Student: The target is transthyretin from Leptobrachium leishanense: MAYFNFLALLFTLLALSDAAPLGHDTHGEADTKCPLMVKILDAVRGIPAAKVGVKVFRADEVGTWKLIATGITSDEGEIHDLTNEEEFIEGDYKVEFATKPYWRKSGLSPLHEYADVVFRANDAGKRHYTIAVLLTPFSFSTTAVVSDPHD

The starting design is a 90-residue minibinder: QLLKELLNMTIDELIDKLKEVAANSKFADLVNKLIEKIDEKDFSEDDGTIEVEDENGRMEINQSVGVSSEEEKIRRILILAIEVIEELAQ

Where do they meet?

Tutor: The binder's second strand runs along target Thr142 to Val146. Its fourth helix covers the neighbouring sheet, including target Ala132 and Leu134, and its first helix lies near target Leu41 and Gly46. Every structure and effect here is predicted, with no binding measurements involved.

Student: What comes of changing binder phenylalanine 27 to asparagine and leucine 88 to tryptophan?

Tutor: Predicted binding is greatly reduced. Position 27, in the third helix, loses its contact with target Ser147. Binder Trp88 reaches further along the target strand and hydrogen-bonds to target Thr130, so added contacts need not mean a better design.

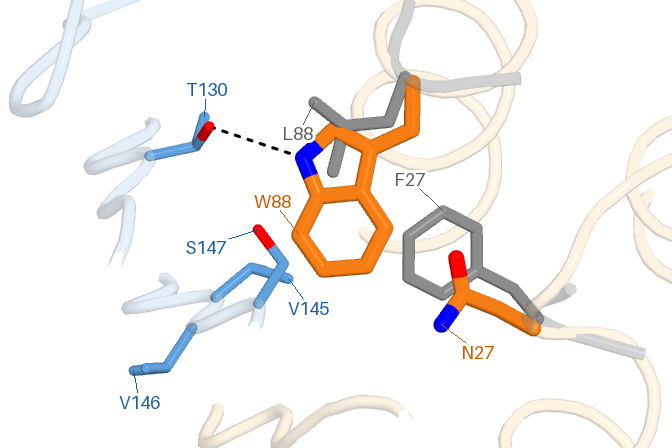
Leucine 88 to tryptophan and phenylalanine 27 to asparagine near target Thr130 and Ser147, with old side chains gray, new ones orange and target residues blue. Dashes in these pictures mark polar contacts in a single prediction; only those that persist from model to model count as bonds in the text.

Student: And leucine 3 to aspartate, arginine 58 to isoleucine, methionine 59 to valine and leucine 80 to asparagine?

Tutor: The predicted effect is strongly negative, and no reliable pose emerges. Binder Leu3 and Leu80 both touch target Leu134 in the reference, our best design so far. Polar replacements probably suit that greasy surface poorly.

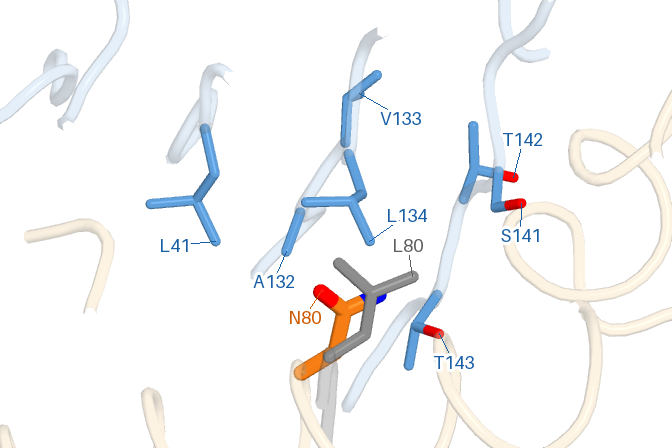
Leucine 80 to asparagine, overlaid on the reference pose, near target Ala132 and Leu134.

Student: What about methionine 59 to alanine with arginine 76 to histidine?

Tutor: Predicted binding is improved, and this variant becomes the reference. Position 59 trades packing against target Val145 for packing and a backbone hydrogen bond with Val146, taking over from binder Arg58. In the fourth helix, His76 keeps target Leu134 and Ser141 but gives up Ser139. The strands may pair more comfortably, though either substitution could be responsible.

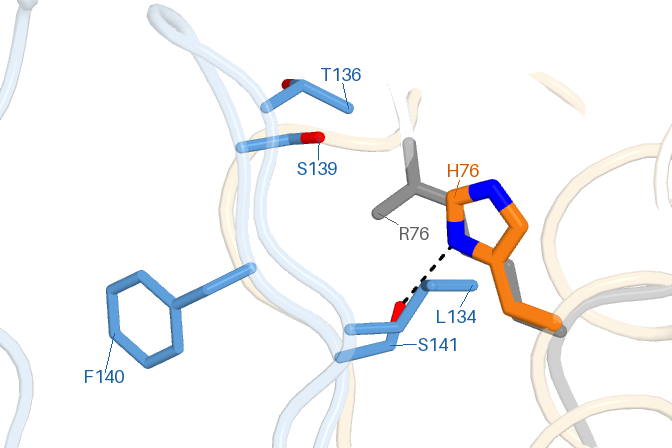
Arginine 76 to histidine near target Leu134, Ser139 and Ser141.

Student: And asparagine 56 to glycine, arginine 58 to lysine, glutamate 60 to isoleucine and asparagine 62 to alanine?

Tutor: This variant is superior by the score, so all four carry into the reference. Binder Lys58 preserves a salt bridge to target Asp151. Positions 60 and 62 lose hydrogen bonds to target Thr143, which Ala62 now rests against and Ile60 only grazes. Loop position 56 has no lasting contact either way. These contacts do not clearly explain the gain.

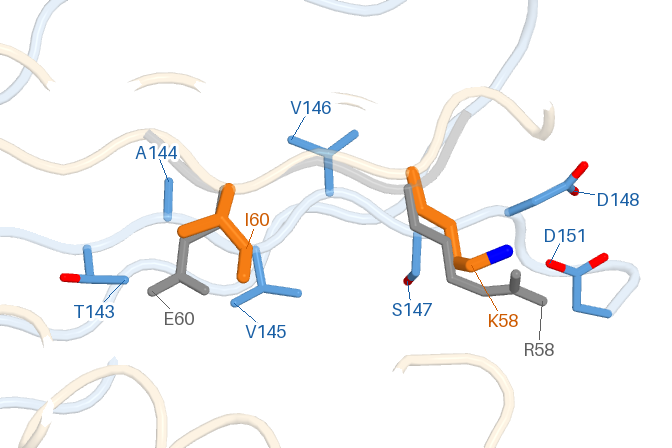
Arginine 58 to lysine and glutamate 60 to isoleucine near target Thr143 and Asp151.

Student: How about alanine 59 to methionine, valine 65 to proline, glycine 66 to glutamate and histidine 76 to arginine?

Tutor: The set is predicted to be harmful. Binder Val65 touches target His112 and Phe140 and bonds to the latter's backbone. Proline, which has no amide hydrogen, merely brushes Phe140, perhaps loosening the strand's end. Binder Met59 keeps its backbone bond, while Arg76 bonds to target Ser139 instead of Ser141.

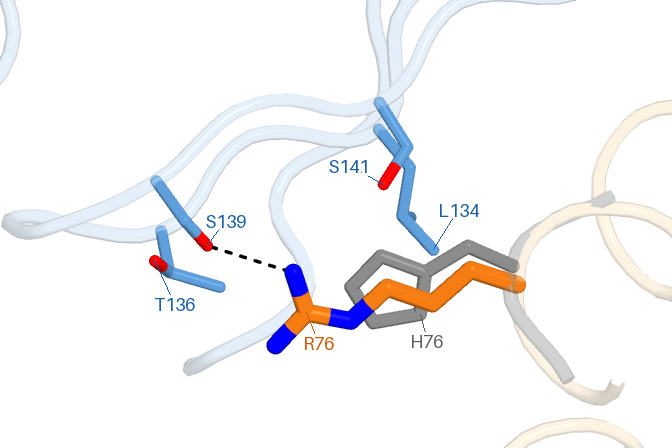
Histidine 76 to arginine near target Ser139 and Ser141.

Student: What do lysine 26 to arginine and leucine 80 to phenylalanine do?

Tutor: Predicted binding is sharply reduced, despite a salt bridge from binder Arg26 to target Asp151. Binder Phe80 gains target Leu41 but loses Ser141 and Thr142, suggesting that a ring fits this spot less well than leucine.

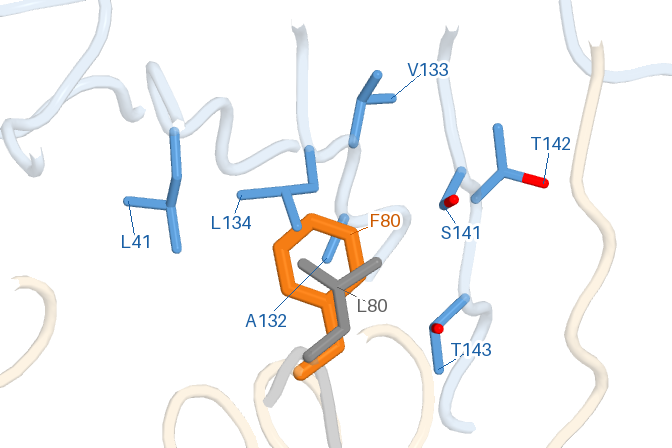
Leucine 80 to phenylalanine near target Leu41, Ala132 and Ser141.

Student: And lysine 26 to alanine with isoleucine 60 to valine?

Tutor: Predicted binding is essentially unchanged, and the reference stays. Binder Ala26 still touches target Asp151, and Val60 skims the target strand as isoleucine does. Neither longer side chain seems necessary.

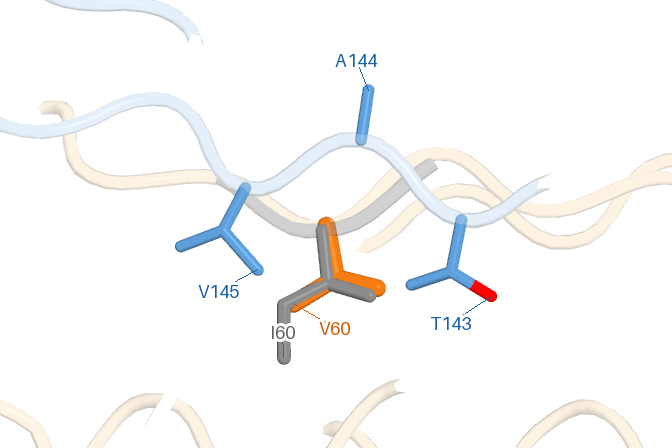
Isoleucine 60 to valine beside target Thr143, Ala144 and Val145.

Student: What about alanine 59 to asparagine and alanine 81 to lysine?

Tutor: That variant is far inferior by the score. Binder Asn59 loses hold of target Val146, and the pose moves. Where binder Ala81 hardly reaches target Thr143, Lys81 bonds to it and to the Ala144 backbone, possibly disturbing the strand pairing.

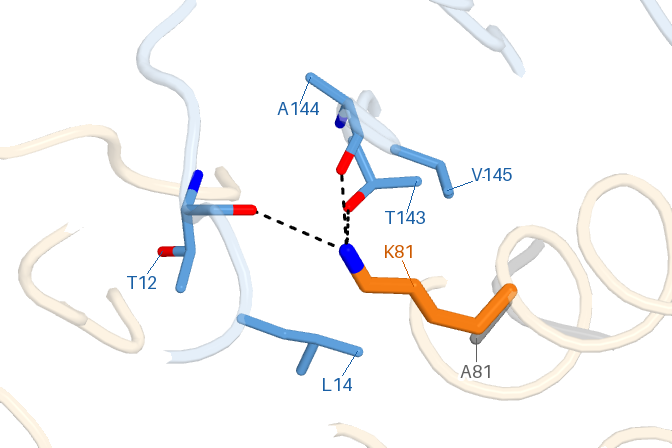
Alanine 81 to lysine near target Thr143 and Ala144, with the old binder overlaid on the new pose.

Student: And lysine 26 to arginine, isoleucine 61 to leucine, serine 64 to aspartate and leucine 88 to glutamate?

Tutor: The predicted effect is negative. The first three positions keep their contacts, but binder Glu88 exchanges packing against target Val145 for a hydrogen bond to Thr130. Losing that nonpolar cover may be the cost.

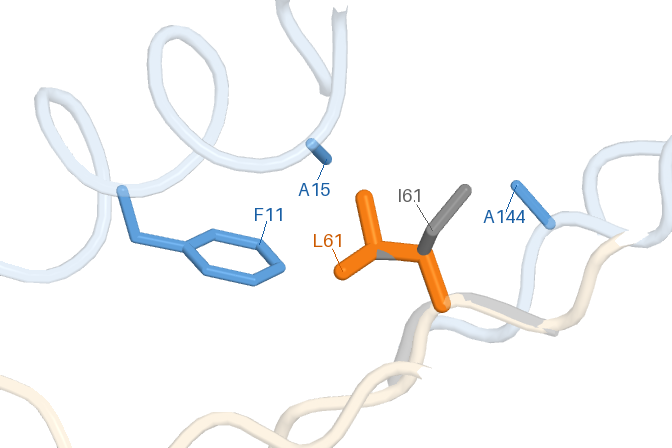
Isoleucine 61 to leucine near target Ala144, with the old binder overlaid on the new pose.

Student: How do isoleucine 61 to tryptophan and glutamate 87 to histidine fare?

Tutor: They are predicted to be harmless, but are not kept. Binder Trp61 retains the backbone bond to target Ala144 and adds packing with Val117 and Thr142. Binder His87 touches target Met37, shedding both a salt bridge to Lys39 and a like-charge encounter with Glu78, effects that may cancel.

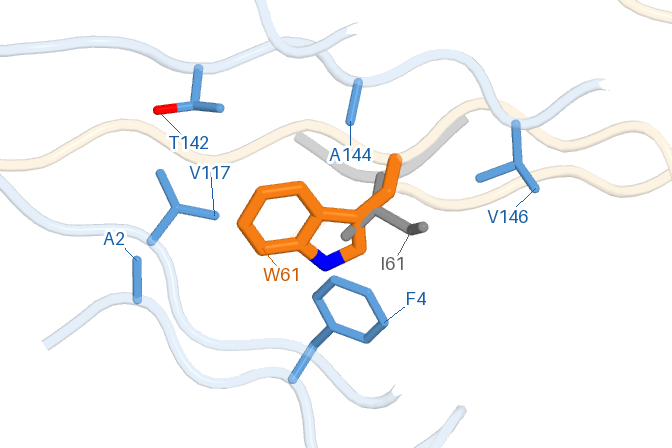
Isoleucine 61 to tryptophan near target Val117, Thr142 and Ala144.

Student: What of alanine 59 to methionine, alanine 62 to threonine, valine 65 to proline and histidine 76 to arginine?

Tutor: Predicted binding is greatly reduced. Backbone bonds from binder positions 59, 61 and 65 disappear, while 58 and 62 pair with target Val146 and Thr142, suggesting a slipped strand. Binder Arg76 again bonds to target Ser139.

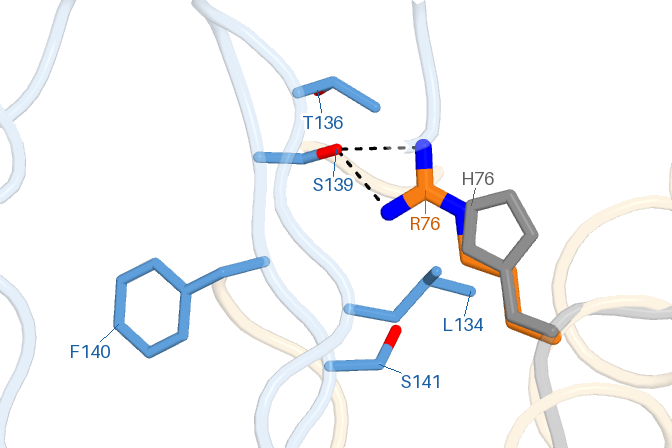
Histidine 76 to arginine near target Ser139 and Ser141, with the old binder overlaid on the new pose.

Student: And leucine 7 to phenylalanine, lysine 26 to arginine, lysine 58 to methionine and glutamine 63 to histidine?

Tutor: The predicted effect is about neutral, so the reference stands. Binder Met58 lies against target Ser147 and Asp148, while Arg26 takes over the salt bridge to target Asp151. Binder His63 keeps its backbone bond to target Thr142, and Phe7 adds target Gly46 and Leu134, without net benefit.

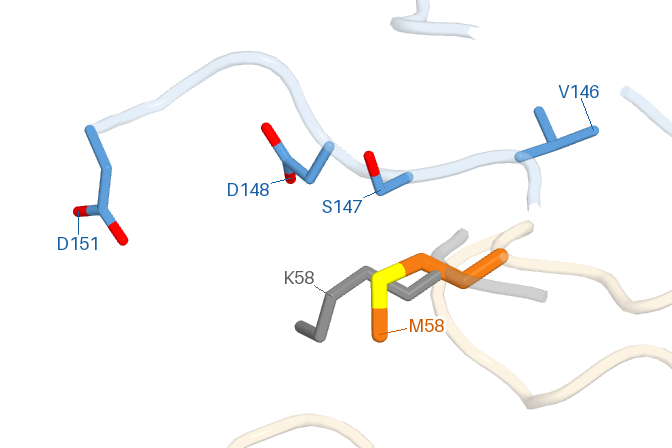
Lysine 58 to methionine near target Ser147, Asp148 and Asp151.

Student: What about lysine 58 to glutamine with isoleucine 61 to tryptophan?

Tutor: This variant is roughly level by the score and is not adopted. Binder Gln58 swaps the salt bridge for a bond to the target Asp148 backbone. Binder Trp61 reaches target Phe4, Val117 and Phe119, so there appears to be room for bulk.

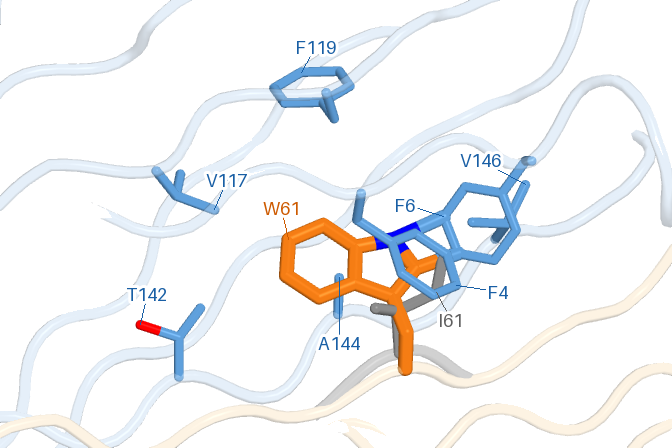
Isoleucine 61 to tryptophan near target Phe4 and Phe119, with the old binder overlaid on the new pose.

Student: And lysine 58 to arginine, alanine 59 to methionine, isoleucine 60 to glutamate and valine 65 to glutamate?

Tutor: Together they are predicted to be very harmful. The first three restore starting residues, and the backbone bond with target Val146 returns to binder Arg58. Binder Glu65 holds target Phe140 but loses His112. Both the altered pairing and the charge at 65 could contribute.

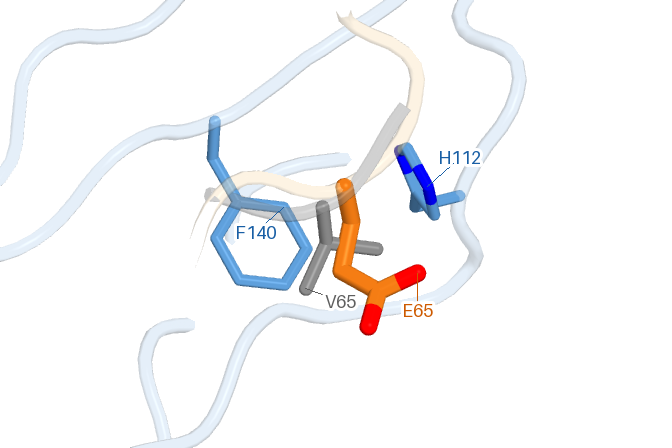
Valine 65 to glutamate near target His112 and Phe140.

Student: How about leucine 7 to methionine, phenylalanine 27 to valine, alanine 62 to glutamine and leucine 80 to glutamate?

Tutor: The predicted effect is strongly negative, and the binder cannot be placed with confidence. Burying a charge where binder Leu80 meets target Ala132 and Leu134 is a plausible cause, though the other three substitutions also alter contact residues.

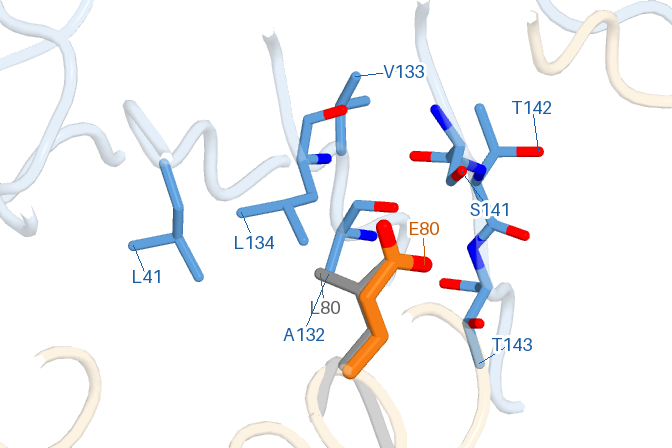
Leucine 80 to glutamate, overlaid on the reference pose, near target Ala132 and Leu134.

Student: And alanine 59 to phenylalanine, serine 64 to leucine, valine 65 to asparagine and alanine 81 to leucine?

Tutor: Predicted binding is much reduced. The backbone bonds at binder 59 and 65 survive, but Leu64 loses the hydrogen bond to target Ser141, and Asn65 loses target His112. Binder Leu81 meets target Thr143 while Ala62 leaves it, which may reflect crowding.

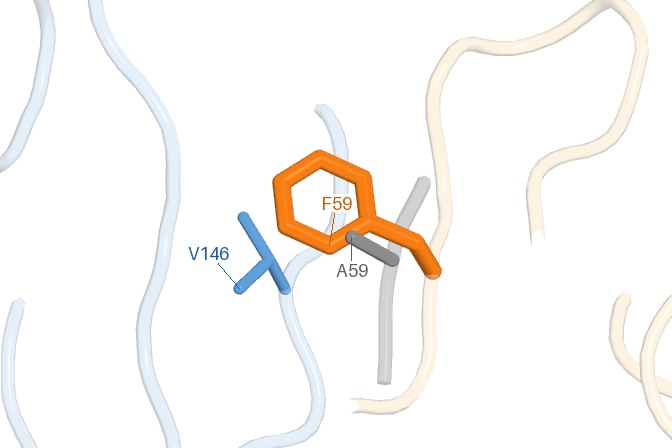
Alanine 59 to phenylalanine beside target Val146.

Student: Which design is best overall?

Tutor: The variant with Gly56, Lys58, Ala59, Ile60, Ala62 and His76. It is far superior to the start by the score, with a confidently predicted interface: QLLKELLNMTIDELIDKLKEVAANSKFADLVNKLIEKIDEKDFSEDDGTIEVEDEGGKAIIAQSVGVSSEEEKIRHILILAIEVIEELAQ

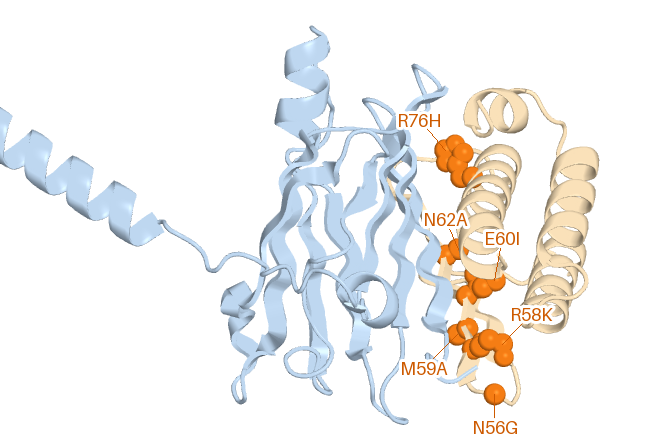
The final complex, with the target pale blue, the binder pale orange and substituted side chains as orange spheres.

Student: What does this target want from a binder?

Tutor: The predictions favor a strand whose positions 59, 61, 63 and 65 pair, backbone to backbone, with target Val146, Ala144, Thr142 and Phe140. They favor small Ala59 and Ala62, nonpolar Val65, and Ser64 and His76 to hydrogen-bond with target Ser141. Over the sheet, they favor aliphatic binder Leu80, Val84 and Leu88, flanked by Leu3 and Phe27.

Binder positions 26, 58, 60 and 61 tolerate some variety. The predictions argue against polar or aromatic residues at 80, bulk at 81, proline or polar residues at 65, and tryptophan or glutamate at 88. Because substitutions always come in groups here, each preference remains an inference.